# Reading a nanobody interface, mutation by mutation

The target is a single-stranded DNA-binding protein from Thermotogaceae, possibly just one domain of it. The binder is a nanobody.

Target sequence: MPYFNRVILVGRITRDPETRYTTSGRMVATFNLAVNRPPRPDAEEVTDFIRIVTFGKLAEFAKMYLKKGQLILVEGELRLQRWQARDGTTRTTAEIWARDIRFLERKSVSETVEPEFEEEEETEFAESESQIENSDEDIFDDFWRESENPDEPPF

Starting design: QVQLVESGGGLVQAGGSLRLSCAASRSLSRFSLVGWYRQAPGKQRELVADIALNGRTNYADSVKGRFTIARDNAKNTAYLQMNSLKPEDTAVYYCNAALSLSLENQLWGQGTQVTVSS

Here is the predicted structure of the unmutated complex.
């Protein structure tokens, strides 16, 4: 059966990764990625918050090197986790199981404005719906094109 | 094609210092991780230190407090300052650059010998 599942995202990490271990002892590191939608002149700006899950060695590297505010590229697979809420309704949570992560910014000597405190006043996330507008293949081709030309970041 | 060229190796007495340099032929800033590995005769290659594009570092336990890694993306160069050298630091030191945290598509230098005499 044919199969293909790949998601490529560019965004900023909203908090340092959280870590835990599976029953077999493999590290899992999770974080949310803030991904801006393309700007539209007649609409409000929209940011999607997407859960990223890393496993094993990549999780160790994520714990070691990633921090809040970093601009990264994530390549992974979409996983839809279905669960039943206490009220009997079925809920779907989307996460990206990361296969790779690349930094897109140098160490900031610039004061990239990073509003880093007070984020905890967000009491709850509205659960993100898995409704992603279909992106065209131009974004995918740009990613591959940048991988063949290693002189510059993809954007 | 990016190439990595190490320099700064040599013979030094125990307690001494060396500074290794790794010059990249093209933009170093495209690499998420740049670092140093070493291999002594009869042993497996091991990570010594690396530094991410965002400046965060990682060191092997055996070198913490003695070695310092830095990257200068503007000069396309990474450095390893090695202080308080011990005979067990004797190895060939290899510069390494990885595009991403999966460590696929790594580049390796040809290595520079570091020998620490007692």
């Amino acid at each position: 059966m044919p199969y293909f599942n790949r998601v490529i995202l560019v965004g900023r990490i909203t908090r340092d990764p959280e870590t835990r271990y599976t029953t077999s002892g493999r590290m899992v590191a999770t974080f949310n990625l803030a991904v801006n939608r393309p700007p539209r002149p007649d609409a409000e700006e929209v940011t999607d918050f997407i859960r990223i899950v890393t496993f094993g060695k990549l999780a160790e590297f994520a714990k070691m090197y990633l921090k809040k505010g970093q601009l990264i590229l994530v390549e992974g697979e979409l996983r839809l986790q279905r669960w039943q809420a206490r009220d009997g309704t079925t809920r779907t949570t989307a996460e990206i199981w990361a296969r790779d992560i690349r930094f897109l910014e140098r160490k900031s000597v610039s004061e990239t404005v990073e509003p880093e405190f007070e984020e905890e006043e967000e009491t709850e996330f509205a659960e993100s719906e898995s409704q992603i507008e279909n992106s065209d293949e131009d974004i995918f081709d740009d990613f591959w094109r940048e991988s063949e030309n290693p002189d510059e970041p993809p954007f | 094609q990016v190439q990595l060229v190490e320099s700064g190796g040599g013979l030094v007495q125990a307690g001494g210092s060396l500074r290794l340099s790794c010059a990249a032929s093209r933009s170093l800033s495209r690499f998420s991780l740049v670092g140093w590995y070493r291999q002594a005769p009869g042993k497996q290659r091991e990570l010594v230190a690396d530094i991410a594009l965002n400046g965060r570092t990682n060191y092997a336990d055996s070198v913490k407090g003695r070695f310092t890694i830095a990257r200068d993306n503007a000069k396309n160069t990474a450095y390893l300052q090695m202080n308080s050298l011990k005979p067990e630091d004797t190895a060939v030191y290899y510069c390494n650059a990885a595009l991403s945290l999966s460590l696929e598509n790594q580049l390796w230098g040809q290595g520079t010998q570091v020998t620490v005499s007692s």

Numbering runs sequentially along each chain, not by an antibody scheme. Every structure and outcome here is computed, and none has experimental confirmation.

The starting design sits across a target helix carrying F61, M64 and Y65, and a strand running through D100 to F103. The binder's CDR2 covers target Y65 and F103 and reaches the loop around R106. Its CDR3 pairs with the strand, placing binder L101 against target F61, I101 and F103. CDR1 touches both helix and strand.

Each step mutates the binder and is compared with the reference, the best design so far.

## Step 1

Would you keep or drop the variant with S32G and S100Y?

Prediction: Drop it; modelled binding suffers badly. In the reference, S32 in CDR1 hydrogen-bonds to the backbone of target F103, and S100 in CDR3 to target D100. Glycine has no hydroxyl and tyrosine holds its own much farther out, but the variant finds no reliable pose, so the cause stays open.

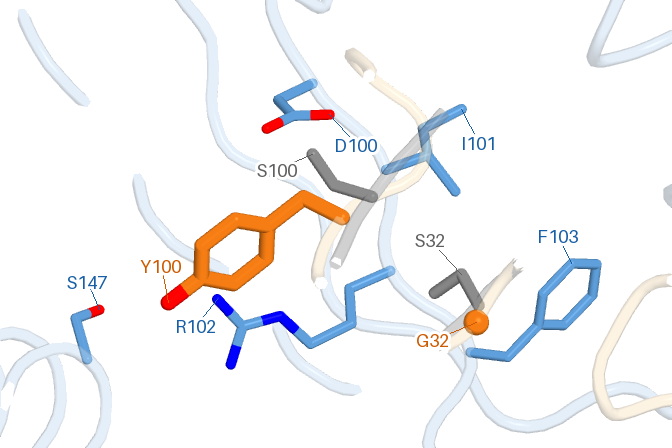
S32G and S100Y overlaid on the reference pose near target D100 and F103, with old side chains gray, new ones orange and target residues blue. Throughout, dashed lines are the polar contacts of just the one model drawn; the text goes by what most predictions agree on, which may be fewer bonds.

## Step 2

After N54D and L101N, does the binder attach better than before?

Prediction: No, much less well, and its placement becomes uncertain. N54 in CDR2 hydrogen-bonds to target Q70 and the Y65 backbone, while binder L101 occupies a hydrophobic patch. Losing a hydrogen-bond donor at one site or adding polarity at the other could each be costly.

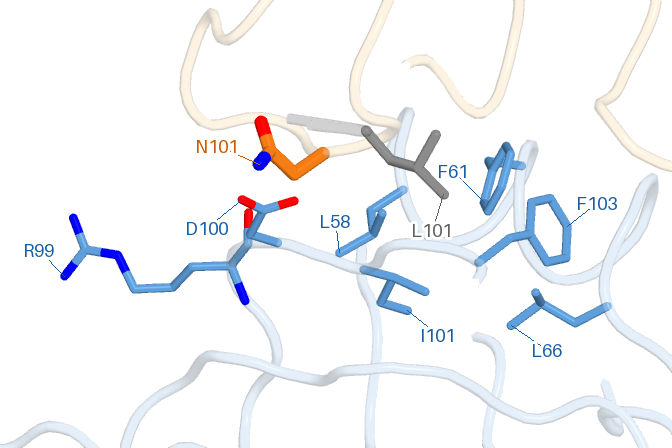
L101N beside target F61, I101 and F103.

## Step 3

Should we expect S29D and R30D to leave binding intact or change it?

Prediction: Change it, for the better. Neither CDR1 position has a steady contact beforehand. Now D29 forms a salt bridge with target R106, a plausible source of the gain, while D30 makes no lasting contact. As the pose shifts, binder R56 moves its hydrogen bond from the backbone of target L66 to that of M64. This variant becomes the reference.

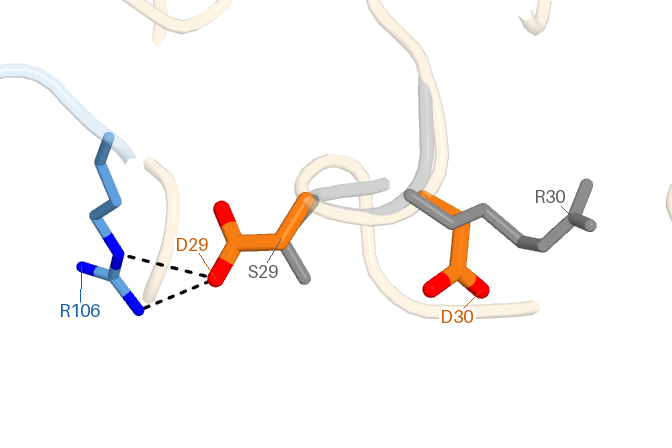
S29D and R30D near target R106, with the earlier binder superimposed.

## Step 4

Is binding lost with L101F and Q106E?

Prediction: Yes, it declines. In CDR3, F101 keeps leucine's contacts and adds target L58, Y65 and L66; binder position 106 stays clear of the target. However, the pose moves and binder L53 loses its backbone hydrogen bond to target K107. The ring may be too large to seat without displacing the binder.

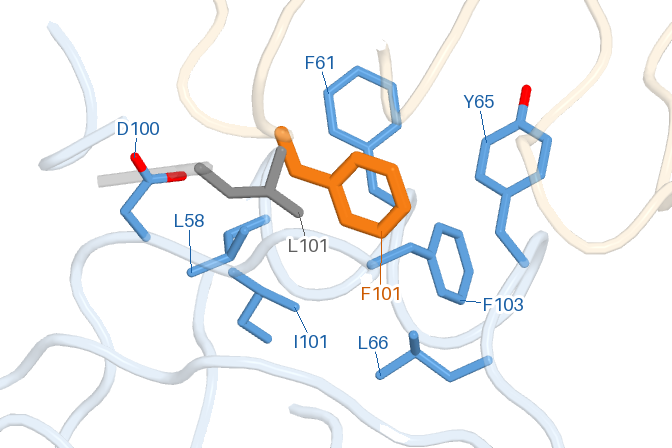
L101F among target L58, F61, Y65, L66 and F103.

## Step 5

What is the binding outcome of D50Y and L99Y?

Prediction: An improvement. Position 50 in CDR2 trades its hydrogen bond to target Y65 for packing against F61, which binder L33 also reaches in the shifted pose. Position 99 in CDR3 only grazes target R102, before and after. Removing an acid from this aromatic surface may help. Both mutations join the reference.

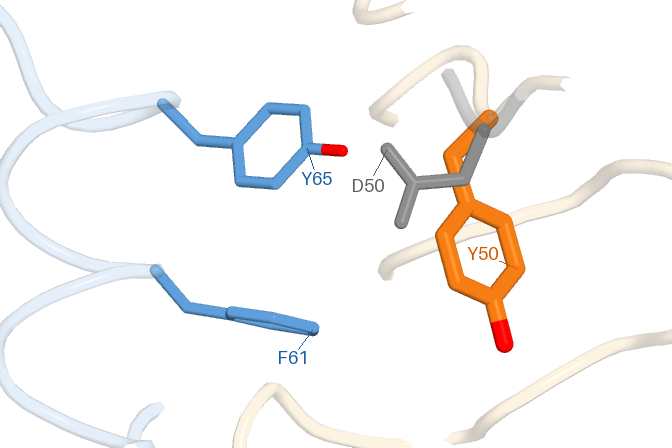
D50Y beside target F61 and Y65.

## Step 6

Is the variant with S32N and N58V an improvement or a regression?

Prediction: A regression. N32 keeps the hydrogen bond to target F103 and adds packing on R102 and F103, while V58 in CDR2 still touches target M64 and Y65. Yet the binder shifts, and its N54 loses the bond to target Y65. Extra bulk at 32 may disturb the neighbouring loop.

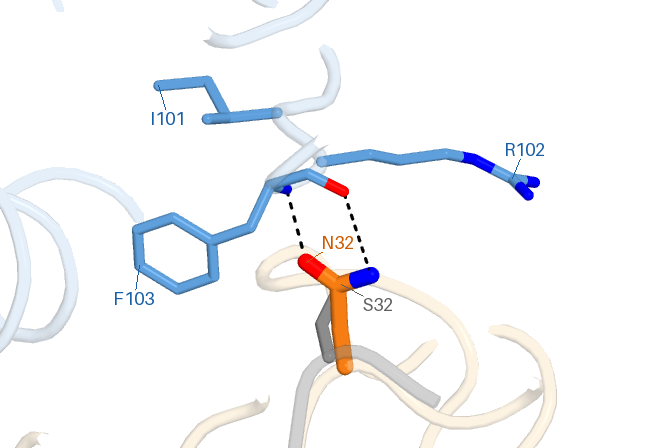
S32N beside target I101, R102 and F103.

## Step 7

Would you keep or drop the variant with N54Q and Y99D?

Prediction: Drop it; computed binding falls sharply, with no dependable pose. Glutamine may overshoot the hydrogen bonds that binder N54 makes to target Y65 and Q70. Aspartate at 99 also adds charge near the target's acidic D100, so either could be responsible.

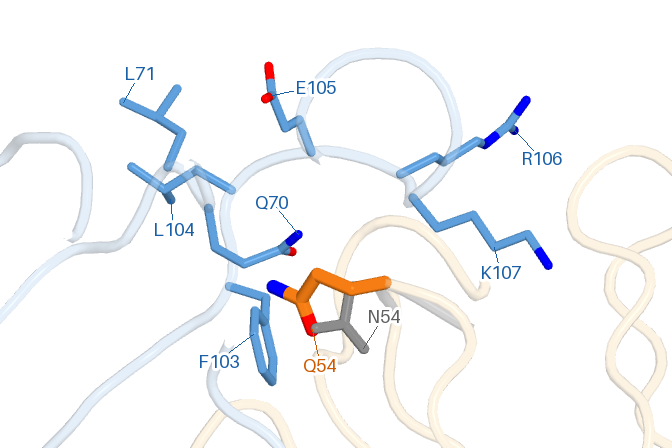
N54Q overlaid on the reference pose near target Q70 and F103.

## Step 8

After N58L and Y99T, does the binder attach better?

Prediction: No, less well. Binder L58 keeps target M64 but leaves Y65 for F125 and F140 in the target's tail. The pose changes and binder L101 loses target F103, while T99 still only brushes R102. The tail contacts appear a poor exchange for the central aromatics.

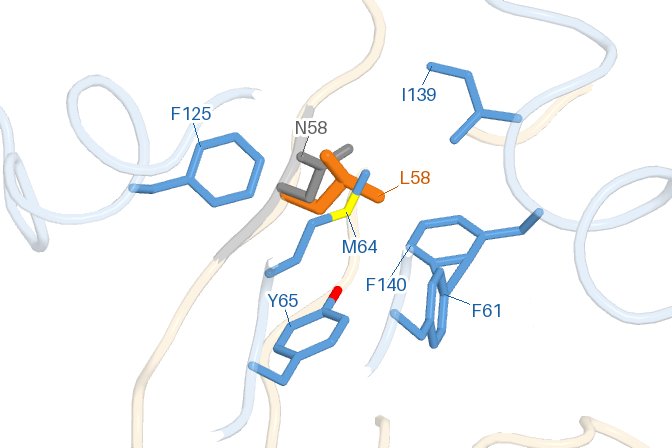
N58L near target M64, Y65, F125 and F140, with the earlier binder superimposed.

## Step 9

Should we expect L53M and L103Y to leave binding intact or change it?

Prediction: Change it, greatly for the worse. M53 in CDR2 still rests on target F103, E105 and R106, and Y103 in CDR3 still meets target F61. The pose shifts, but the contacts do not explain the drop.

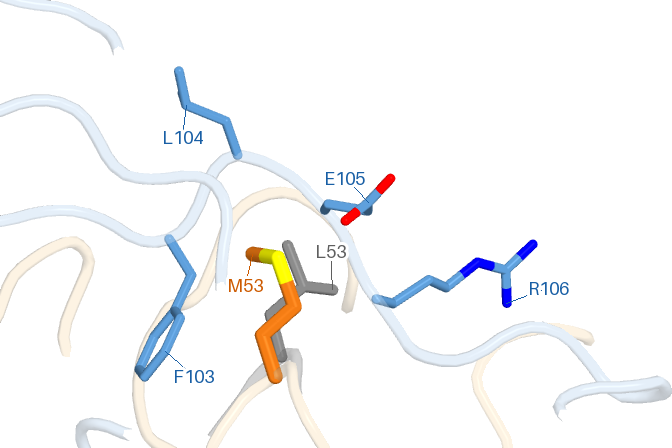
L53M beside target F103, E105 and R106.

## Step 10

Is binding lost with L53I and S100V?

Prediction: Yes, it declines steeply, and no convincing pose emerges. Valine cannot make serine's hydrogen bond to target D100. Isoleucine branches closer to the backbone than leucine and may fit poorly against target F103 and R106.

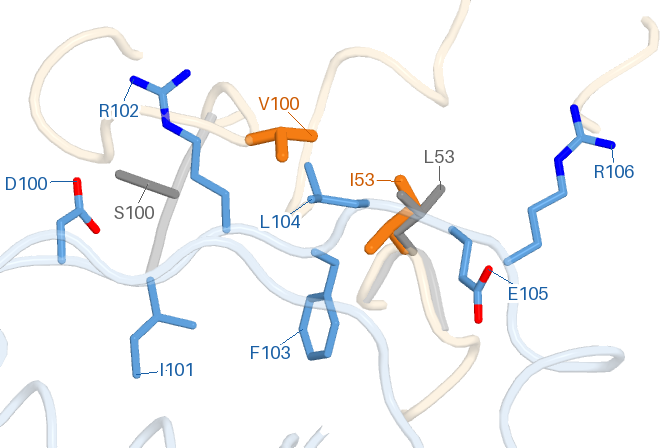
L53I and S100V overlaid on the reference pose near target D100, F103 and R106.

## Step 11

What is the binding outcome of Y50R and Y99T?

Prediction: No meaningful shift. Binder R50 keeps the packing on target F61 and adds packing and a hydrogen bond with Y65; T99 again skims target R102. Binder L53 regains its backbone bond to target K107, lost in step 5. Neither position seems to require a ring, and the reference stays.

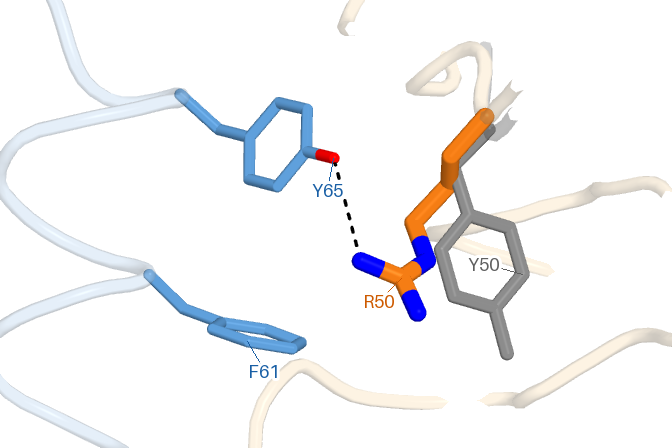
Y50R beside target F61 and Y65.

## Step 12

Is the variant with D29A and S32Q an improvement or a regression?

Prediction: A large regression. Alanine gives up the salt bridge to target R106. Q32 keeps its bond to target F103 and adds packing, but the binder moves: its L53, N54 and framework N73 lose packing on target E105, Q70 and R106, respectively. Lost charge and added bulk may both contribute.

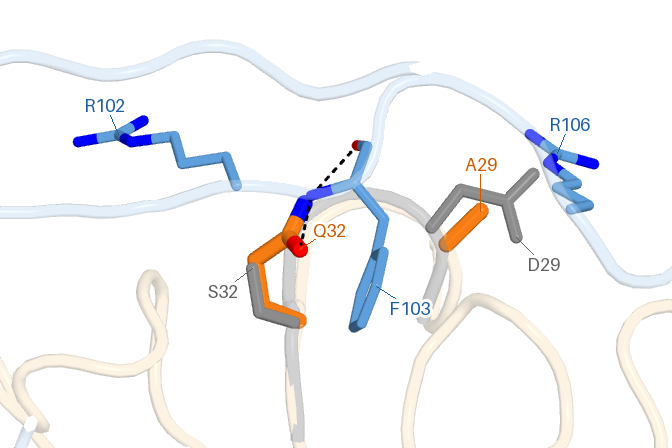
D29A and S32Q near target R102, F103 and R106, with the earlier binder superimposed.

## Step 13

Would you keep or drop the variant with Y50R and L101S?

Prediction: Drop it; modelled binding suffers. Binder S101 adds hydrogen bonds to target D100 and I101 but no longer reaches F103. In the altered pose, binder R50 and L103 leave target F61, and binder S102 loses packing and a hydrogen bond with D100. Since R50 is tolerated in step 11, the small, polar serine is the likelier cause.

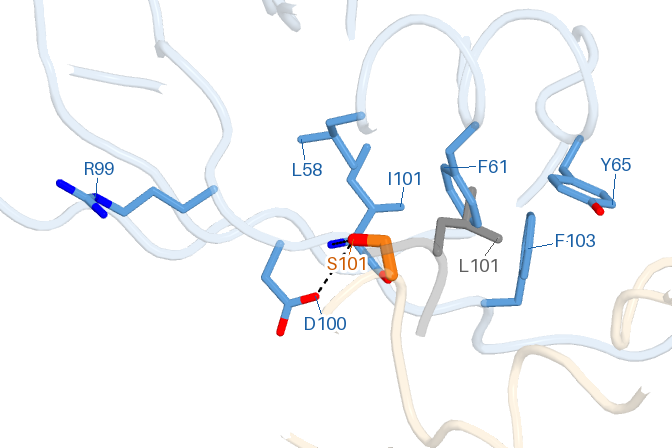
L101S among target F61, D100, I101 and F103.

## Step 14

After A52G and L101V, does the binder attach better?

Prediction: No, far less well, without a settled pose. Glycine removes the CDR2 methyl group that touches target Y65 and F103, and valine shortens the side chain facing F61 and F103. Together they may leave this hydrophobic surface underfilled.

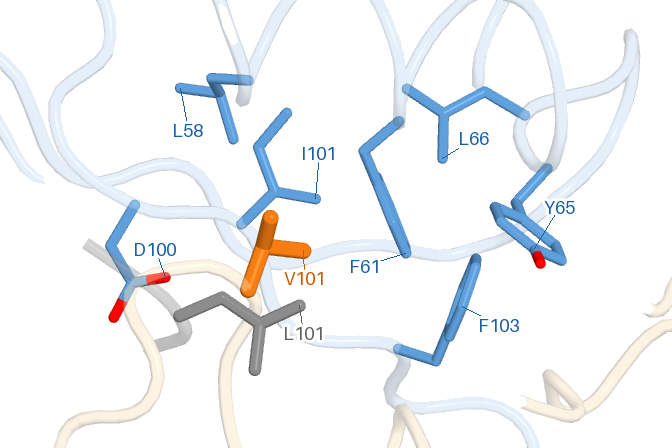
L101V among target F61, I101 and F103.

## Step 15

Should we expect S100Y and S102T to leave binding intact or change it?

Prediction: Change it, much for the worse; the variant cannot be placed reliably. Both CDR3 serines hydrogen-bond to target D100 in the reference. The replacements keep a hydroxyl, but their bulk may crowd the strand pairing.

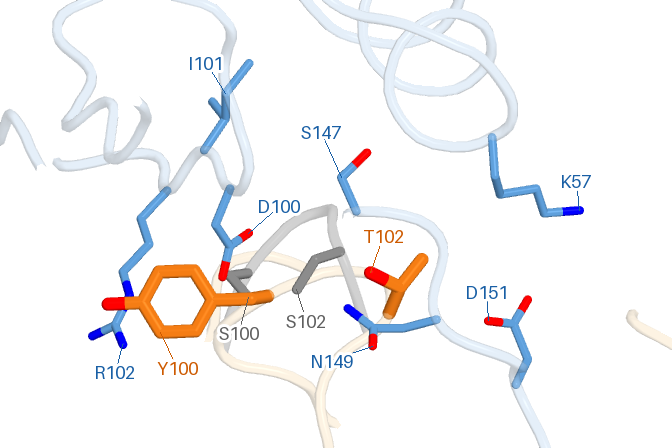
S100Y and S102T overlaid on the reference pose near target D100 and R102.

## Step 16

Is binding lost with D29S and E104G?

Prediction: Yes, it declines. Glycine in CDR3 removes a like charge near target D100, which ought to help. But binder S29 cannot form the salt bridge to target R106, and binder L101 slips off target F103. These losses seem to outweigh any relief.

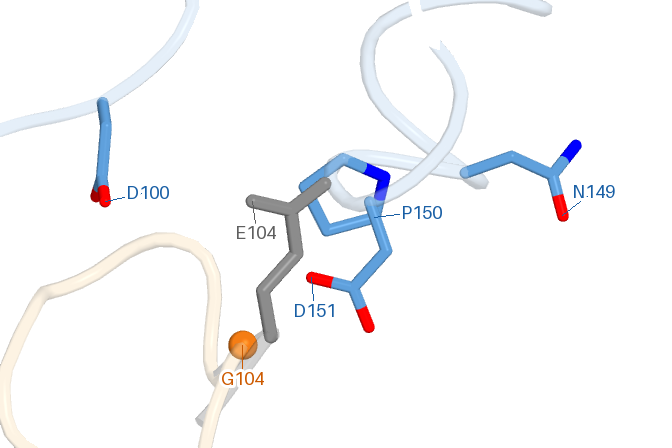
E104G near target D100 and D151.

## Step 17

What is the binding outcome of D29S and L53F?

Prediction: A large reduction. Binder F53 keeps target F103 and E105, but the pose shifts and binder positions 29, 53 and 73 all lose target R106. Binder L101 also leaves F103. The steeper fall than in step 16 suggests that the ring adds to the cost.

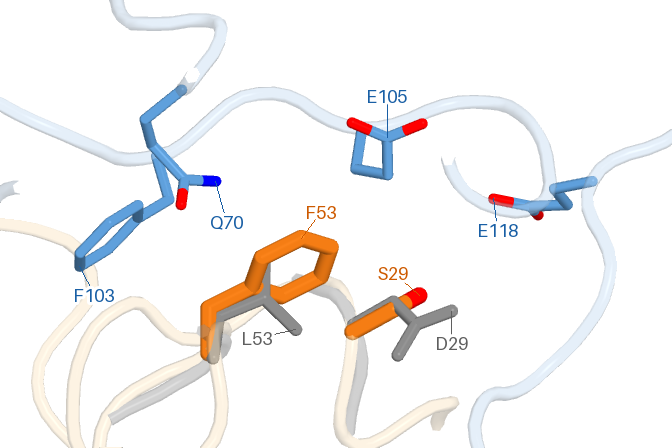
D29S and L53F near target Q70, F103 and E105, with the earlier binder superimposed.

## Step 18

Is the variant with S100G and L101R an improvement or a regression?

Prediction: A large regression, with no trustworthy pose. Glycine removes the hydroxyl that bonds to target D100, and arginine brings a long, charged side chain to the patch at target F61, I101 and F103. Either could disrupt CDR3.

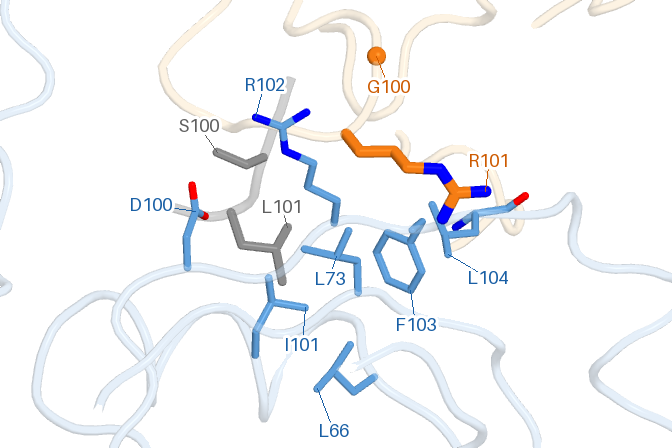
S100G and L101R overlaid on the reference pose near target D100, I101 and F103.

## What this target wants

The best design comes from step 5 and carries S29D, R30D, D50Y and L99Y. It is predicted to bind far better than the start, with a moderately confident interface.

Final design: QVQLVESGGGLVQAGGSLRLSCAASRSLDDFSLVGWYRQAPGKQRELVAYIALNGRTNYADSVKGRFTIARDNAKNTAYLQMNSLKPEDTAVYYCNAAYSLSLENQLWGQGTQVTVSS

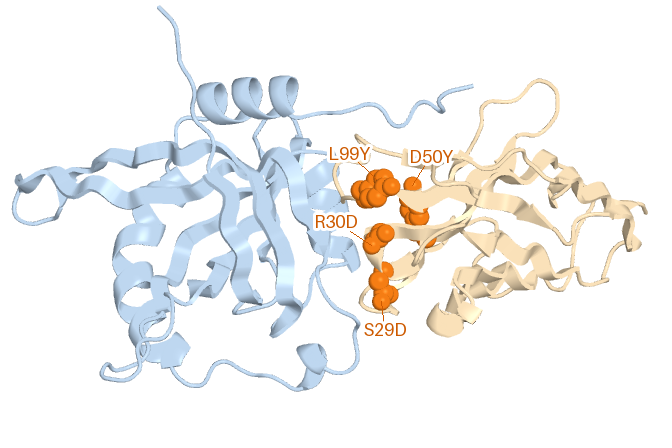
The final complex, with the target pale blue, the binder pale orange and side chains that differ from the start as orange spheres.

Because the mutations come in pairs, preferences at single positions are inferences. The predictions favor close hydrophobic packing on target F61, Y65 and F103, led by binder L101 and supported by L33, A52, L53 and L103. Leucine fares best at both 53 and 101, and tyrosine or arginine suits binder position 50.

Around that core, they favor an acid at binder 29 facing target R106, and asparagine at 54 for target Y65 and Q70. Small serines suit binder 32, against the backbone of target F103, and 100 and 102, beside target D100. Binder N58 is worth keeping over the hydrophobic replacements tried, while position 99 seems more tolerant.

The predictions argue against enlarging those serines, removing the acid at 29, or changing the size or polarity of binder L101. Extra contacts alone are no guide, since several variants gain them locally while losing others across the interface.